User: The target is the putative cysteine protease YraA from Pseudomonadota: MPSIDNAKIVIVATDGFEQSELTTPQKQLAEAGATVHVASPDGSNIKGWDKDHWGDETKADLKIEDIDVATYDAMVLPGGQINPDVLRADADVVQKIKDFAATGKTLAAICHAPWLLIEADLVRGKRLTSYNSIRTDLKNAGAEVVDEEVAQDGNLITSRNPGDLDAFCKTIVEAVSASRDKAAA

The starting nanobody, numbered sequentially along its chain, is: EVQVVESGGGLVQPGGSLRLSCAASGFAAGGGILLIGWYRQAPGNQHERVAIIFWAGEAYYPDSVKGRFTISRDNAKNTGYLQMNSLKSEDTAVYYCATLIYEKGKPLREYWGQGTQVTVSS

Backbone model:
């Protein structure tokens, strides 16, 4: 695995994120060398969801509105049924995702988080995956939907569920490393 | 003001059935109920989750009630239901409805009803 020392990565979430889909990228991307921030709607700490009950609290580092998209190398969108369903209804959050996507840098979404990509109009003509129950949503929005551990289409990285997290994080590290090597050349 | 009201409790013999209702009201137009949960508490015990259902209809149950209880919801009426079949004396408890409500520009909040008594006794 290449190192991503000094990379900055922002995870965007609210209450009800699938517990491991935030905490695993937070851990693995930091172990690869990145500074990993968690952004929440008002900057308050947020509580995870674990299958059928509330999980653990996670510290938030900043408000979503305060994300300076130019300073981050990647944006990571964890899933859960609650978290992205709440965020997709917030036009300011959707706009921040659009602003980040316009930088061309790595945008990664797992599980139900591709609902956010639909709202941001980022899926048309893209090859991607998601949690199984939302694949028809993505197809109707114009995506080429696949059932793969990781789907990568340019700067867009998607995965299906917590079982994919190691591959998801590995792909993010590789994409960020490649992008930074290119910029350094 | 958001209100959550349970109904449908009562006394029933073992093997019988009850249907509980949970109606939520008083939140802003354009808001919605992301999650409806049913919880129960017998005297001296902690709350036990017995069912949850998300807005789109995915539901979860613990083993203690799986196959006997069914949660459903009518999103147009902002109402959830718990169908309880094959009731046992161990199901005797106060049943609470909890709702997770979205309102634009507000933090997510859980709202709980006051509870409805279910007594299973011969």
């Amino acid at each position: 695995m290449p190192s991503i020392d000094n990379a900055k990565i922002v995870i965007v979430a609210t209450d009800g994120f699938e517990q491991s889909e935030l905490t695993t990228p937070q851990k693995q991307l930091a172990e690869a060398g990145a500074t990993v921030h968690v952004a929440s709607p008002d900057g308050s700490n947020i509580k995870g969801w674990d299958k059928d009950h509330w999980g653990d609290e996670t510290k938030a580092d900043l408000k979503i509105e305060d994300i300076d998209v130019a300073t981050y190398d990647a944006m990571v969108l964890p899933g859960g049924q609650i978290n992205p369903d709440v965020l997709r209804a917030d036009a300011d959050v959707v706009q921040k995702i659009k602003d980040f996507a316009a930088t061309g840098k790595t945008l990664a979404a797992i599980c139900h988080a591709p609902w956010l990509l639909i709202e941001a109009d980022l899926v048309r003509g893209k090859r991607l995956t998601s949690y199984n129950s939302i694949r028809t949503d993505l197809k109707n929005a114009g995506a080429e939907v696949v059932d793969e551990e990781v789907a990568q289409d340019g700067n867009l990285i998607t995965s299906r569920n917590p079982g994919d997290l190691d591959a998801f994080c590995k792909t993010i590290v590789e994409a960020v490393s490649a992008s930074r090597d290119k910029a350094a050349a | 003001e958001v209100q959550v009201v349970e109904s449908g409790g009562g006394l029933v013999q073992p093997g019988g059935s009850l249907r509980l209702s949970c109606a939520a009201s008083g939140f802003a137009a354009g808001g919605g109920i992301l999650l409806i949960g049913w919880y129960r508490q017998a005297p001296g015990n902690q709350h036990e989750r017995v069912a949850i259902i998300f807005w789109a209809g995915e539901a979860y149950y613990p083993d203690s009630v799986k196959g006997r209880f069914t949660i459903s919801r009518d999103n147009a009426k902002n109402t959830g239901y718990l169908q309880m079949n094959s009731l046992k004396s161990e199901d005797t408890a106060v049943y609470y409805c909890a709702t997770l409500i979205y309102e634009k520009g507000k933090p997510l909040r859980e709202y709980w009803g006051q509870g409805t008594q279910v007594t299973v006794s011969s």

Model: All structures and outcomes here are computed predictions, and none has been checked by experiment.

User: The binder's Leu100, in CDR3, rests against the target's Trp54 and Ile82. Is any binding penalty predicted from L100V?

Model: Yes, a penalty, so the starting design remains the baseline. The mutant has no reliable bound pose. Valine is shorter than leucine and may fail to reach those hydrophobic side chains.

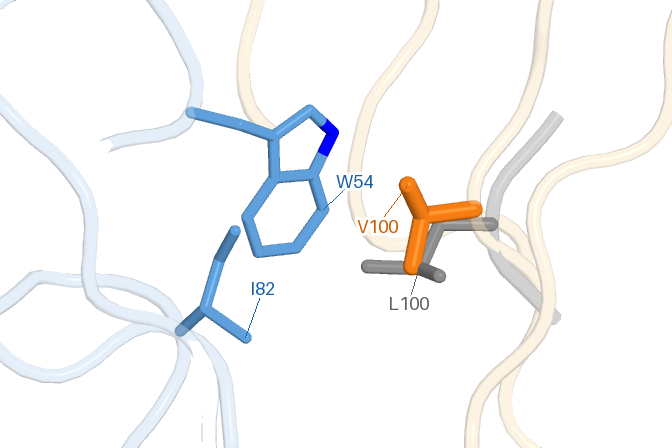
L100V is shown with the old side chain in gray, the new one in orange, and target residues Trp54 and Ile82 in blue. These views use one predicted model apiece and draw its polar contacts as dashes; only those that persist from model to model count as bonds in the text.

User: A56N/L100A changes that same leucine along with the binder's Ala56, a CDR2 residue with no stable target contact. Is that bad news for predicted binding?

Model: Yes, it's bad news. The new contacts are uncertain. Losing hydrophobic bulk at position 100 would fit the valine result, although Asn56 may also contribute.

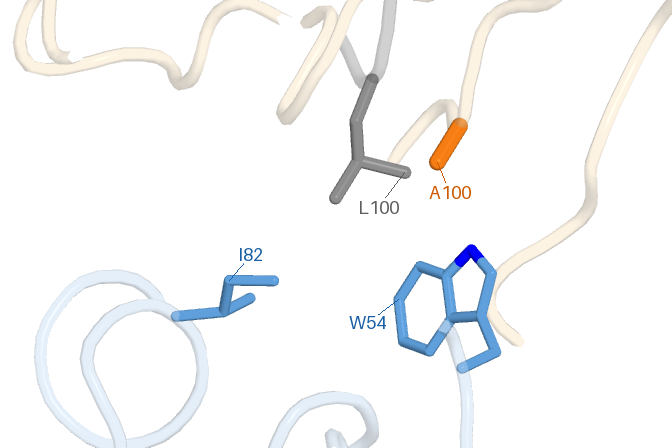
L100A is shown with the target's Trp54 and Ile82.

User: The binder's Tyr60 in CDR2 grazes the target's Asp52 and Gln81, while Leu108 in CDR3 lies against the target's Val86. Is predicted binding diminished in Y60H/L108E?

Model: Yes, greatly diminished, and no dependable pose emerges. Glutamate puts a charge where leucine meets a nonpolar side chain, which is probably costly, but its effect cannot be separated from the histidine's.

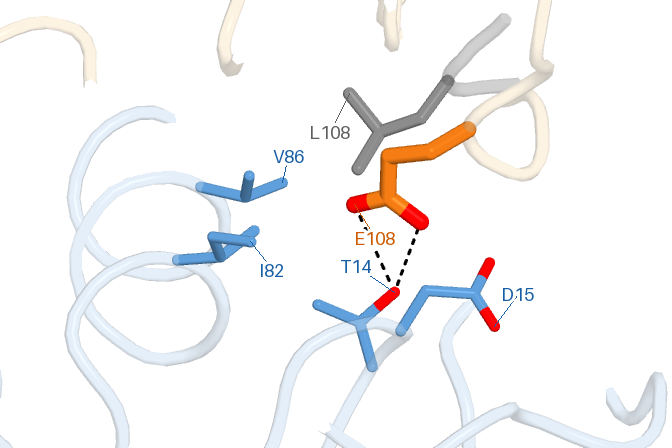
L108E is shown with the target's Thr14, Asp15, Ile82 and Val86.

User: Y60K replaces only that lightly touching tyrosine. Tag its predicted binding as better, worse or tie.

Model: Worse. The mutant cannot be placed on the target with confidence. The ring may support the interface more than its light contacts suggest, in a way that flexible, charged lysine cannot.

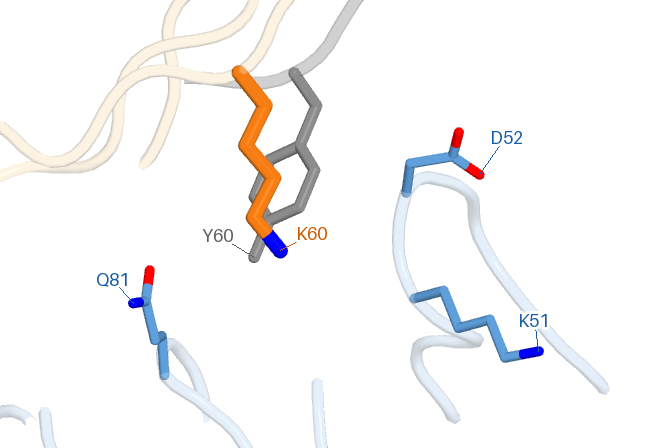
Y60K is shown with the target's Lys51, Asp52 and Gln81.

User: Tyr102 and Leu108 in the binder's CDR3 both press on the target's Val86. Should we expect Y102L/L108Y to bind worse than the baseline?

Model: Yes, far worse, with no trustworthy pose. The swap preserves the loop's composition, so the placement of the ring and the branched chain seems to matter more than overall hydrophobicity.

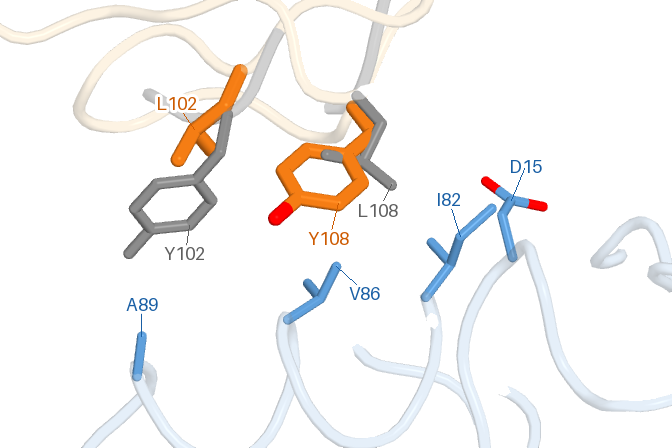
Y102L/L108Y is shown with the target's Asp15, Ile82, Val86 and Ala89.

User: In the binder's CDR1, Gly32 makes no lasting contact, and Leu34 brushes the target's Ile82, Asp85 and Val86. Any predicted binding penalty from G32F/L34T?

Model: None; it's a bonus, and this mutant becomes the baseline. Phe32 lies against the target's Asp85 and Val86, while Thr34 skims its Ile82 and Val86. Elsewhere, binder Ala56 now meets target Trp115, and binder Glu110 loses its hydrogen bond to target Trp54. Added contact with the helix, less bulk at position 34, or both could explain the gain.

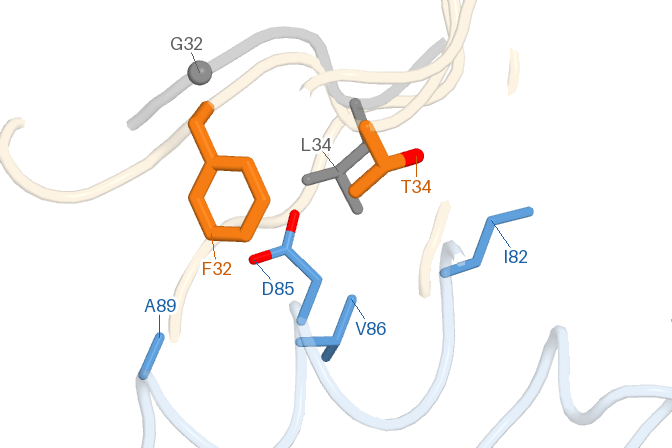
G32F/L34T is shown with the target's Ile82, Asp85, Val86 and Ala89.

User: The binder's Glu58, in CDR2, sits against the target's Gln81 and hydrogen-bonds to it. Is E58I bad news for modelled binding?

Model: Yes, very bad news. No convincing complex is predicted. Isoleucine's side chain cannot form hydrogen bonds, so it probably leaves the target's glutamine without a polar partner.

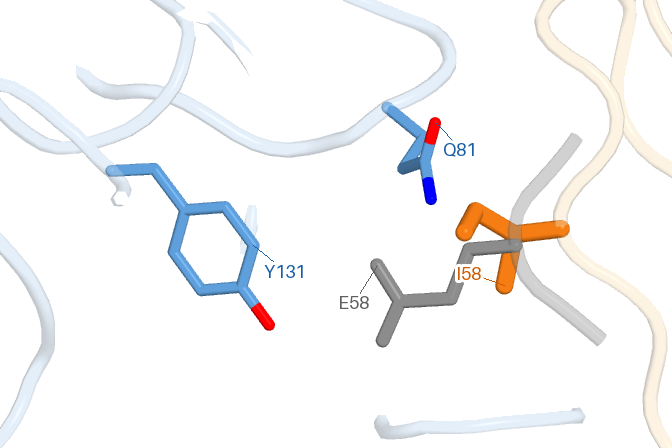
E58I is shown with the target's Gln81 and Tyr131.

User: F32Y/E58L changes that glutamate and the binder's Phe32, which covers the target's Asp85 and Val86. Is computed binding diminished?

Model: Yes, sharply, and the pose is unresolved. Leucine, like isoleucine, lacks a polar group for the target's Gln81, which may be enough to explain it. The effect of the added hydroxyl at position 32 is unknown.

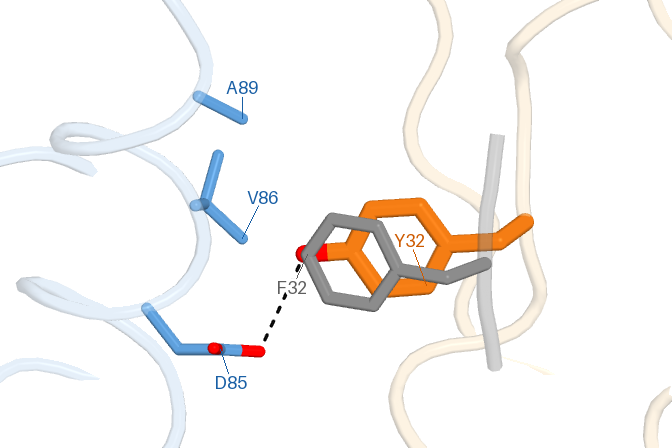
F32Y is shown with the target's Asp85, Val86 and Ala89.

User: In the baseline, Glu110 of CDR3 only just reaches the target's Trp54. Tag the prediction for E110Y: better, worse or tie.

Model: Better, by a wide margin, and E110Y joins the baseline. Tyr110 both packs against the target's Trp54 and hydrogen-bonds to it, although the binder's framework Arg49 loses its packing against target Asp52. Tyrosine likely suits the tryptophan because it combines a broad aromatic surface with hydrogen-bonding ability.

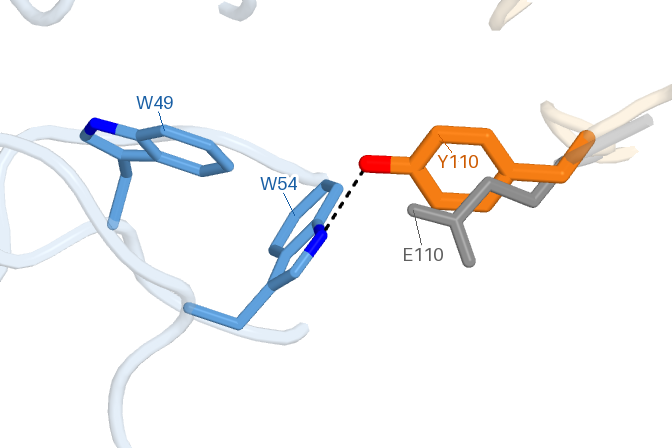
E110Y is shown with the target's Trp49 and Trp54.

User: The binder's Tyr102 now contacts both Val86 and Ala89 on the target. Is Y102L alone expected to bind worse than the baseline?

Model: Yes, much worse. Its contacts cannot be assigned reliably, but leucine probably fails to cover this stretch of helix as the ring does. That could also account for some of the loss in the earlier swap.

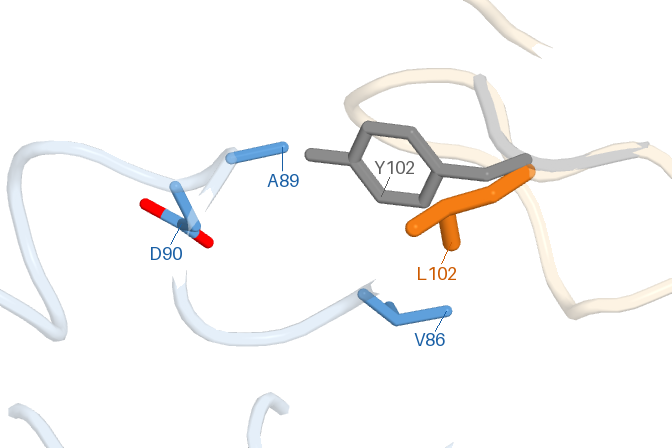
Y102L is overlaid on the earlier design's pose, with the target's Val86, Ala89 and Asp90.

User: L35P/Y102L pairs that mutation with a change to the binder's Leu35, which leans on the target's Trp49 from CDR1. Any modelled binding penalty?

Model: Yes, a large one, again without a reliable pose. Proline could distort the backbone, but Y102L is already very damaging alone, so this says little about position 35.

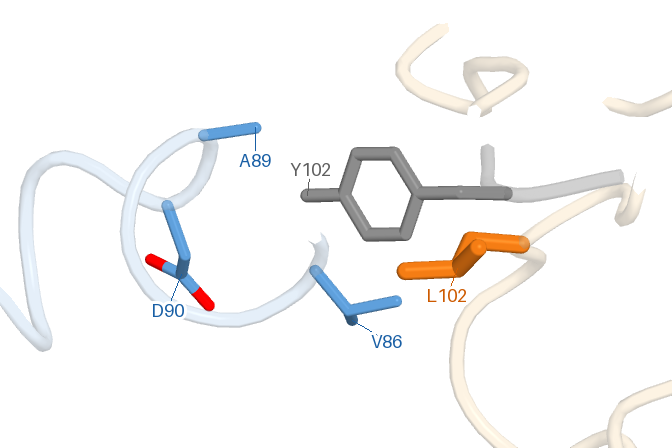
The Y102L mutation of this pair is shown with the target's Val86, Ala89 and Asp90.

User: On the current baseline, binder Ala56 touches target Trp115, and binder Leu100 touches target Trp54. Is A56N/L100A bad news for predicted binding in this setting?

Model: Yes, very bad news. Asn56 keeps the Trp115 contact and also touches and hydrogen-bonds to the target's Gln81, while Ala100 scarcely reaches Trp54. The binder's Glu58 leaves Gln81 and bonds to the target's Ser133 instead. Binder Thr34 and Leu108 gain contacts with target Ile82 and Asp15, respectively, and binder Phe32 loses target Asp85. Asparagine may displace a useful partner while alanine thins the hydrophobic packing, but neither mutation is isolated.

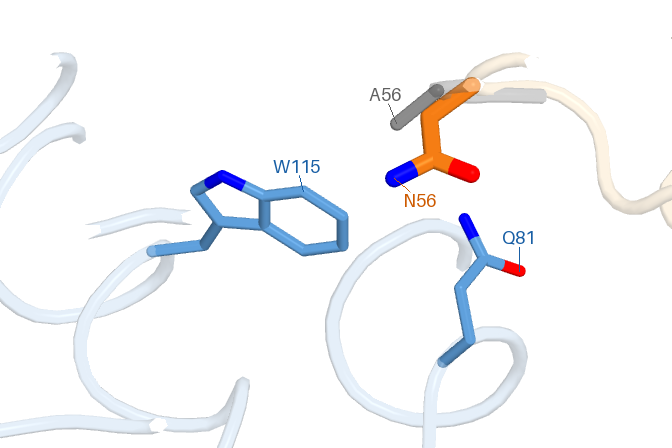
A56N is shown with the target's Gln81 and Trp115.

User: The binder's Phe32 now rests on the target's Asp85 and Ala89. Is predicted binding diminished in F32N?

Model: No, it is about the same, and the baseline keeps phenylalanine. Asn32 only brushes those two residues. However, binder Thr34 gains a hydrogen bond to target Asp85 and packing against Val86, and binder Trp55 meets target Trp115. These contacts may compensate, so a ring at position 32 appears dispensable.

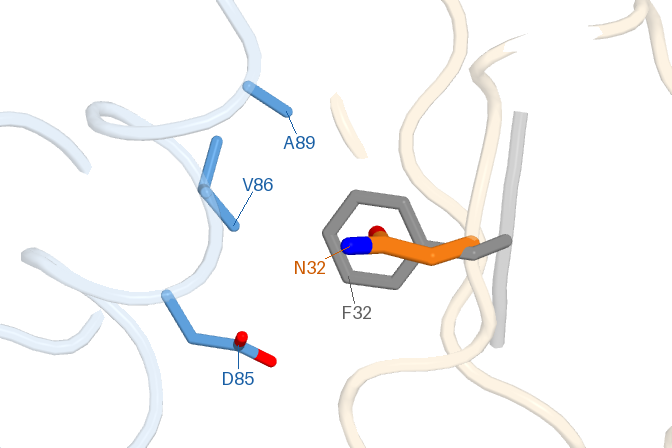
F32N is shown with the target's Asp85, Val86 and Ala89.

User: The binder's Ile52, in CDR2, contacts target Trp49, and its Leu108 contacts target Val86. Is I52M/L108F predicted to be better, worse or a tie?

Model: Worse, by a lot. Met52 keeps Trp49 and adds the target's Asp52, while Phe108 spreads across the target's Asp15, Ile82 and Val86. Meanwhile, binder Phe32 and Tyr102 both lose target Ala89, and binder Tyr60 loses target Asp52. The new side chains may make their extra contacts at the expense of the surrounding fit.

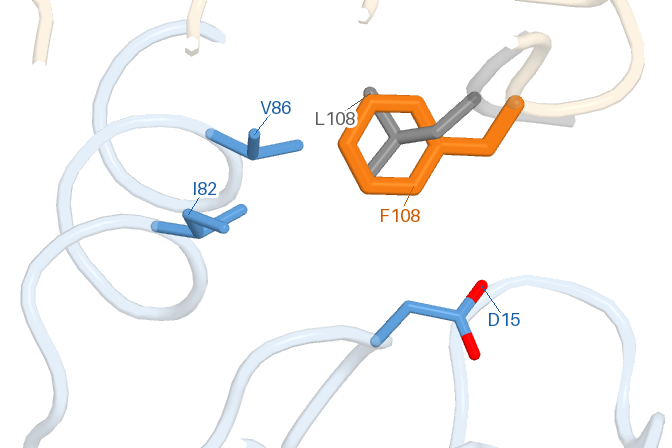
L108F is shown with the target's Asp15, Ile82 and Val86.

User: The binder's Thr34 lightly touches the target's Ile82 and Val86. Should we expect T34F to bind worse than the baseline?

Model: Yes, far worse, with no well-defined pose. The hydrophobic neighbours might seem to invite phenylalanine, but a space that accepts threonine or leucine may be too tight for a rigid ring.

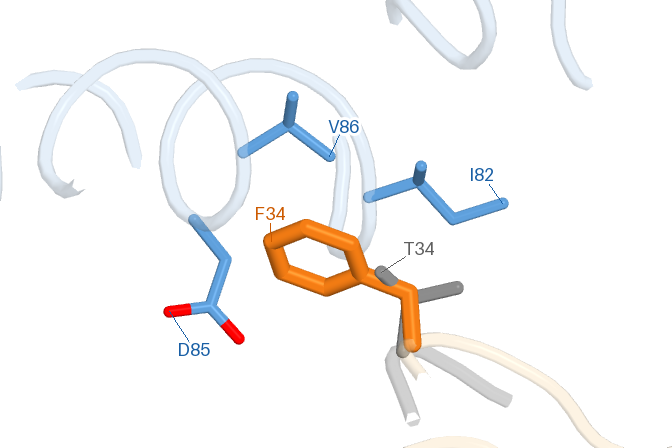
T34F is shown with the target's Ile82, Asp85 and Val86.

User: The binder's Trp55, in CDR2, makes only glancing contact with the target's Asp85 and Arg88. Any predicted binding penalty from W55R?

Model: None; it's a bonus, and W55R is carried into the baseline. Arg55 forms a salt bridge with the target's Asp85. It also lies near the target's positively charged Arg88, but the attraction apparently outweighs that repulsion.

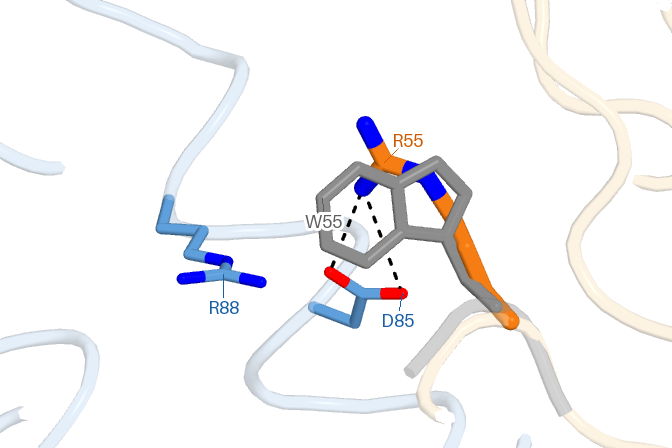
W55R is shown with the target's Asp85 and Arg88.

User: In the binder's CDR1, Ala28 has no consistent target contact, and Leu35 sits against the target's Trp49. Is A28S/L35Y bad news for computed binding?

Model: Yes, it's bad news. Ser28 makes no consistent contact either, and Tyr35 still meets the target's Trp49, so the contacts do not explain the loss.

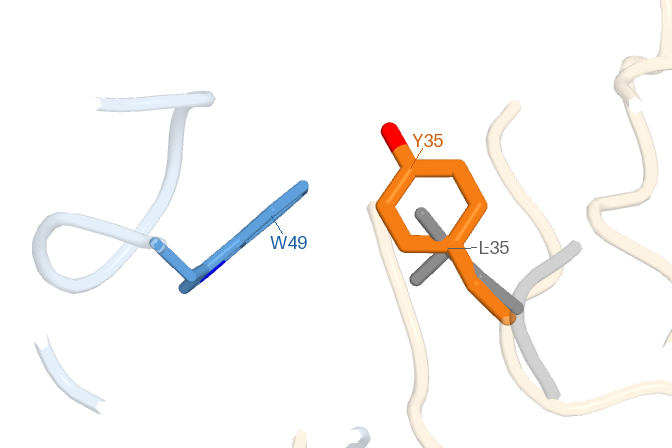
L35Y is shown with the target's Trp49.

User: Binder Leu108 rests on target Val86, while binder Tyr110 holds target Trp54 through packing and a hydrogen bond. Is modelled binding diminished in L108Y/Y110I?

Model: Yes, severely. Tyr108 contacts the target's Asp15 in place of Val86, and Ile110 hardly reaches Trp54. Binder Arg49 trades its hydrogen bond to the backbone of target Asp52 for packing, binder Tyr60 leaves Asp52 and bonds to target Gln81, and binder Phe32 gains target Val86. Giving up two CDR3 contacts probably outweighs the gains, though each mutation's share is unknown.

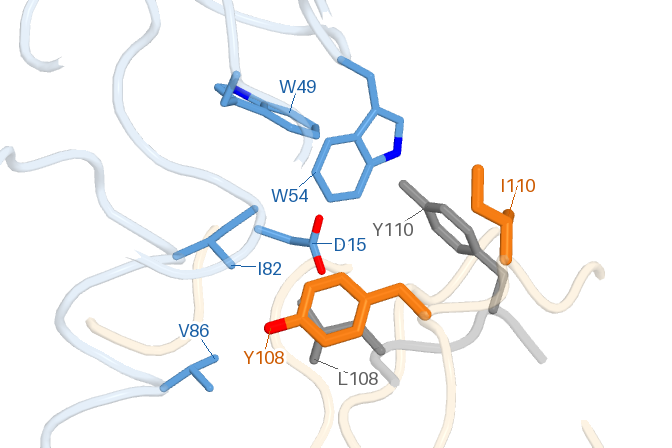
L108Y/Y110I is shown with the target's Asp15, Trp49, Trp54, Ile82 and Val86.

User: Which design ranks best overall?

Model: The G32F/L34T/W55R/E110Y mutant, which has a confidently modelled interface and is predicted to bind far better than the start. Its sequence is: EVQVVESGGGLVQPGGSLRLSCAASGFAAGGFITLIGWYRQAPGNQHERVAIIFRAGEAYYPDSVKGRFTISRDNAKNTGYLQMNSLKSEDTAVYYCATLIYEKGKPLRYYWGQGTQVTVSS

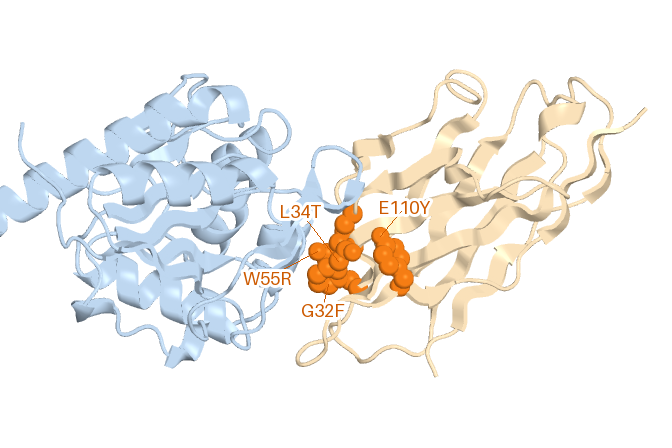
The whole final complex is shown with the target in pale blue, the binder in pale orange, and side chains that differ from the start as orange spheres.

User: What does this target want from a binder?

Model: The predictions favor hydrophobic and aromatic cover for two tryptophans on the target's strands. Trp54 takes the binder's Leu100 and hydrogen-bonding Tyr110, while Trp49 takes the binder's Leu35 and Phe54, the latter never varied. On the target's helix, Val86 favors the binder's Leu108 and Tyr102, whose ring also reaches target Ala89. Binder position 32 accepts either phenylalanine or asparagine, and small threonine suits position 34.

They also favor matched polar partners: binder Glu58 for target Gln81, and binder Arg55 for target Asp85. The binder's Tyr60 rests on target Asp52. Binder Arg49 and Lys104 form salt bridges with target Asp52 and Asp92, respectively, though no mutant tests their value.

The predictions disfavor shortening the binder's Leu100, replacing Tyr102 with leucine or Tyr60 with lysine, making position 58 nonpolar, and putting a large ring at 34. Mutants with a charge or a ring at 108 also fare badly, though each carries a second mutation. Extra contacts are no guarantee of stronger predicted binding, especially when they come at the cost of existing ones.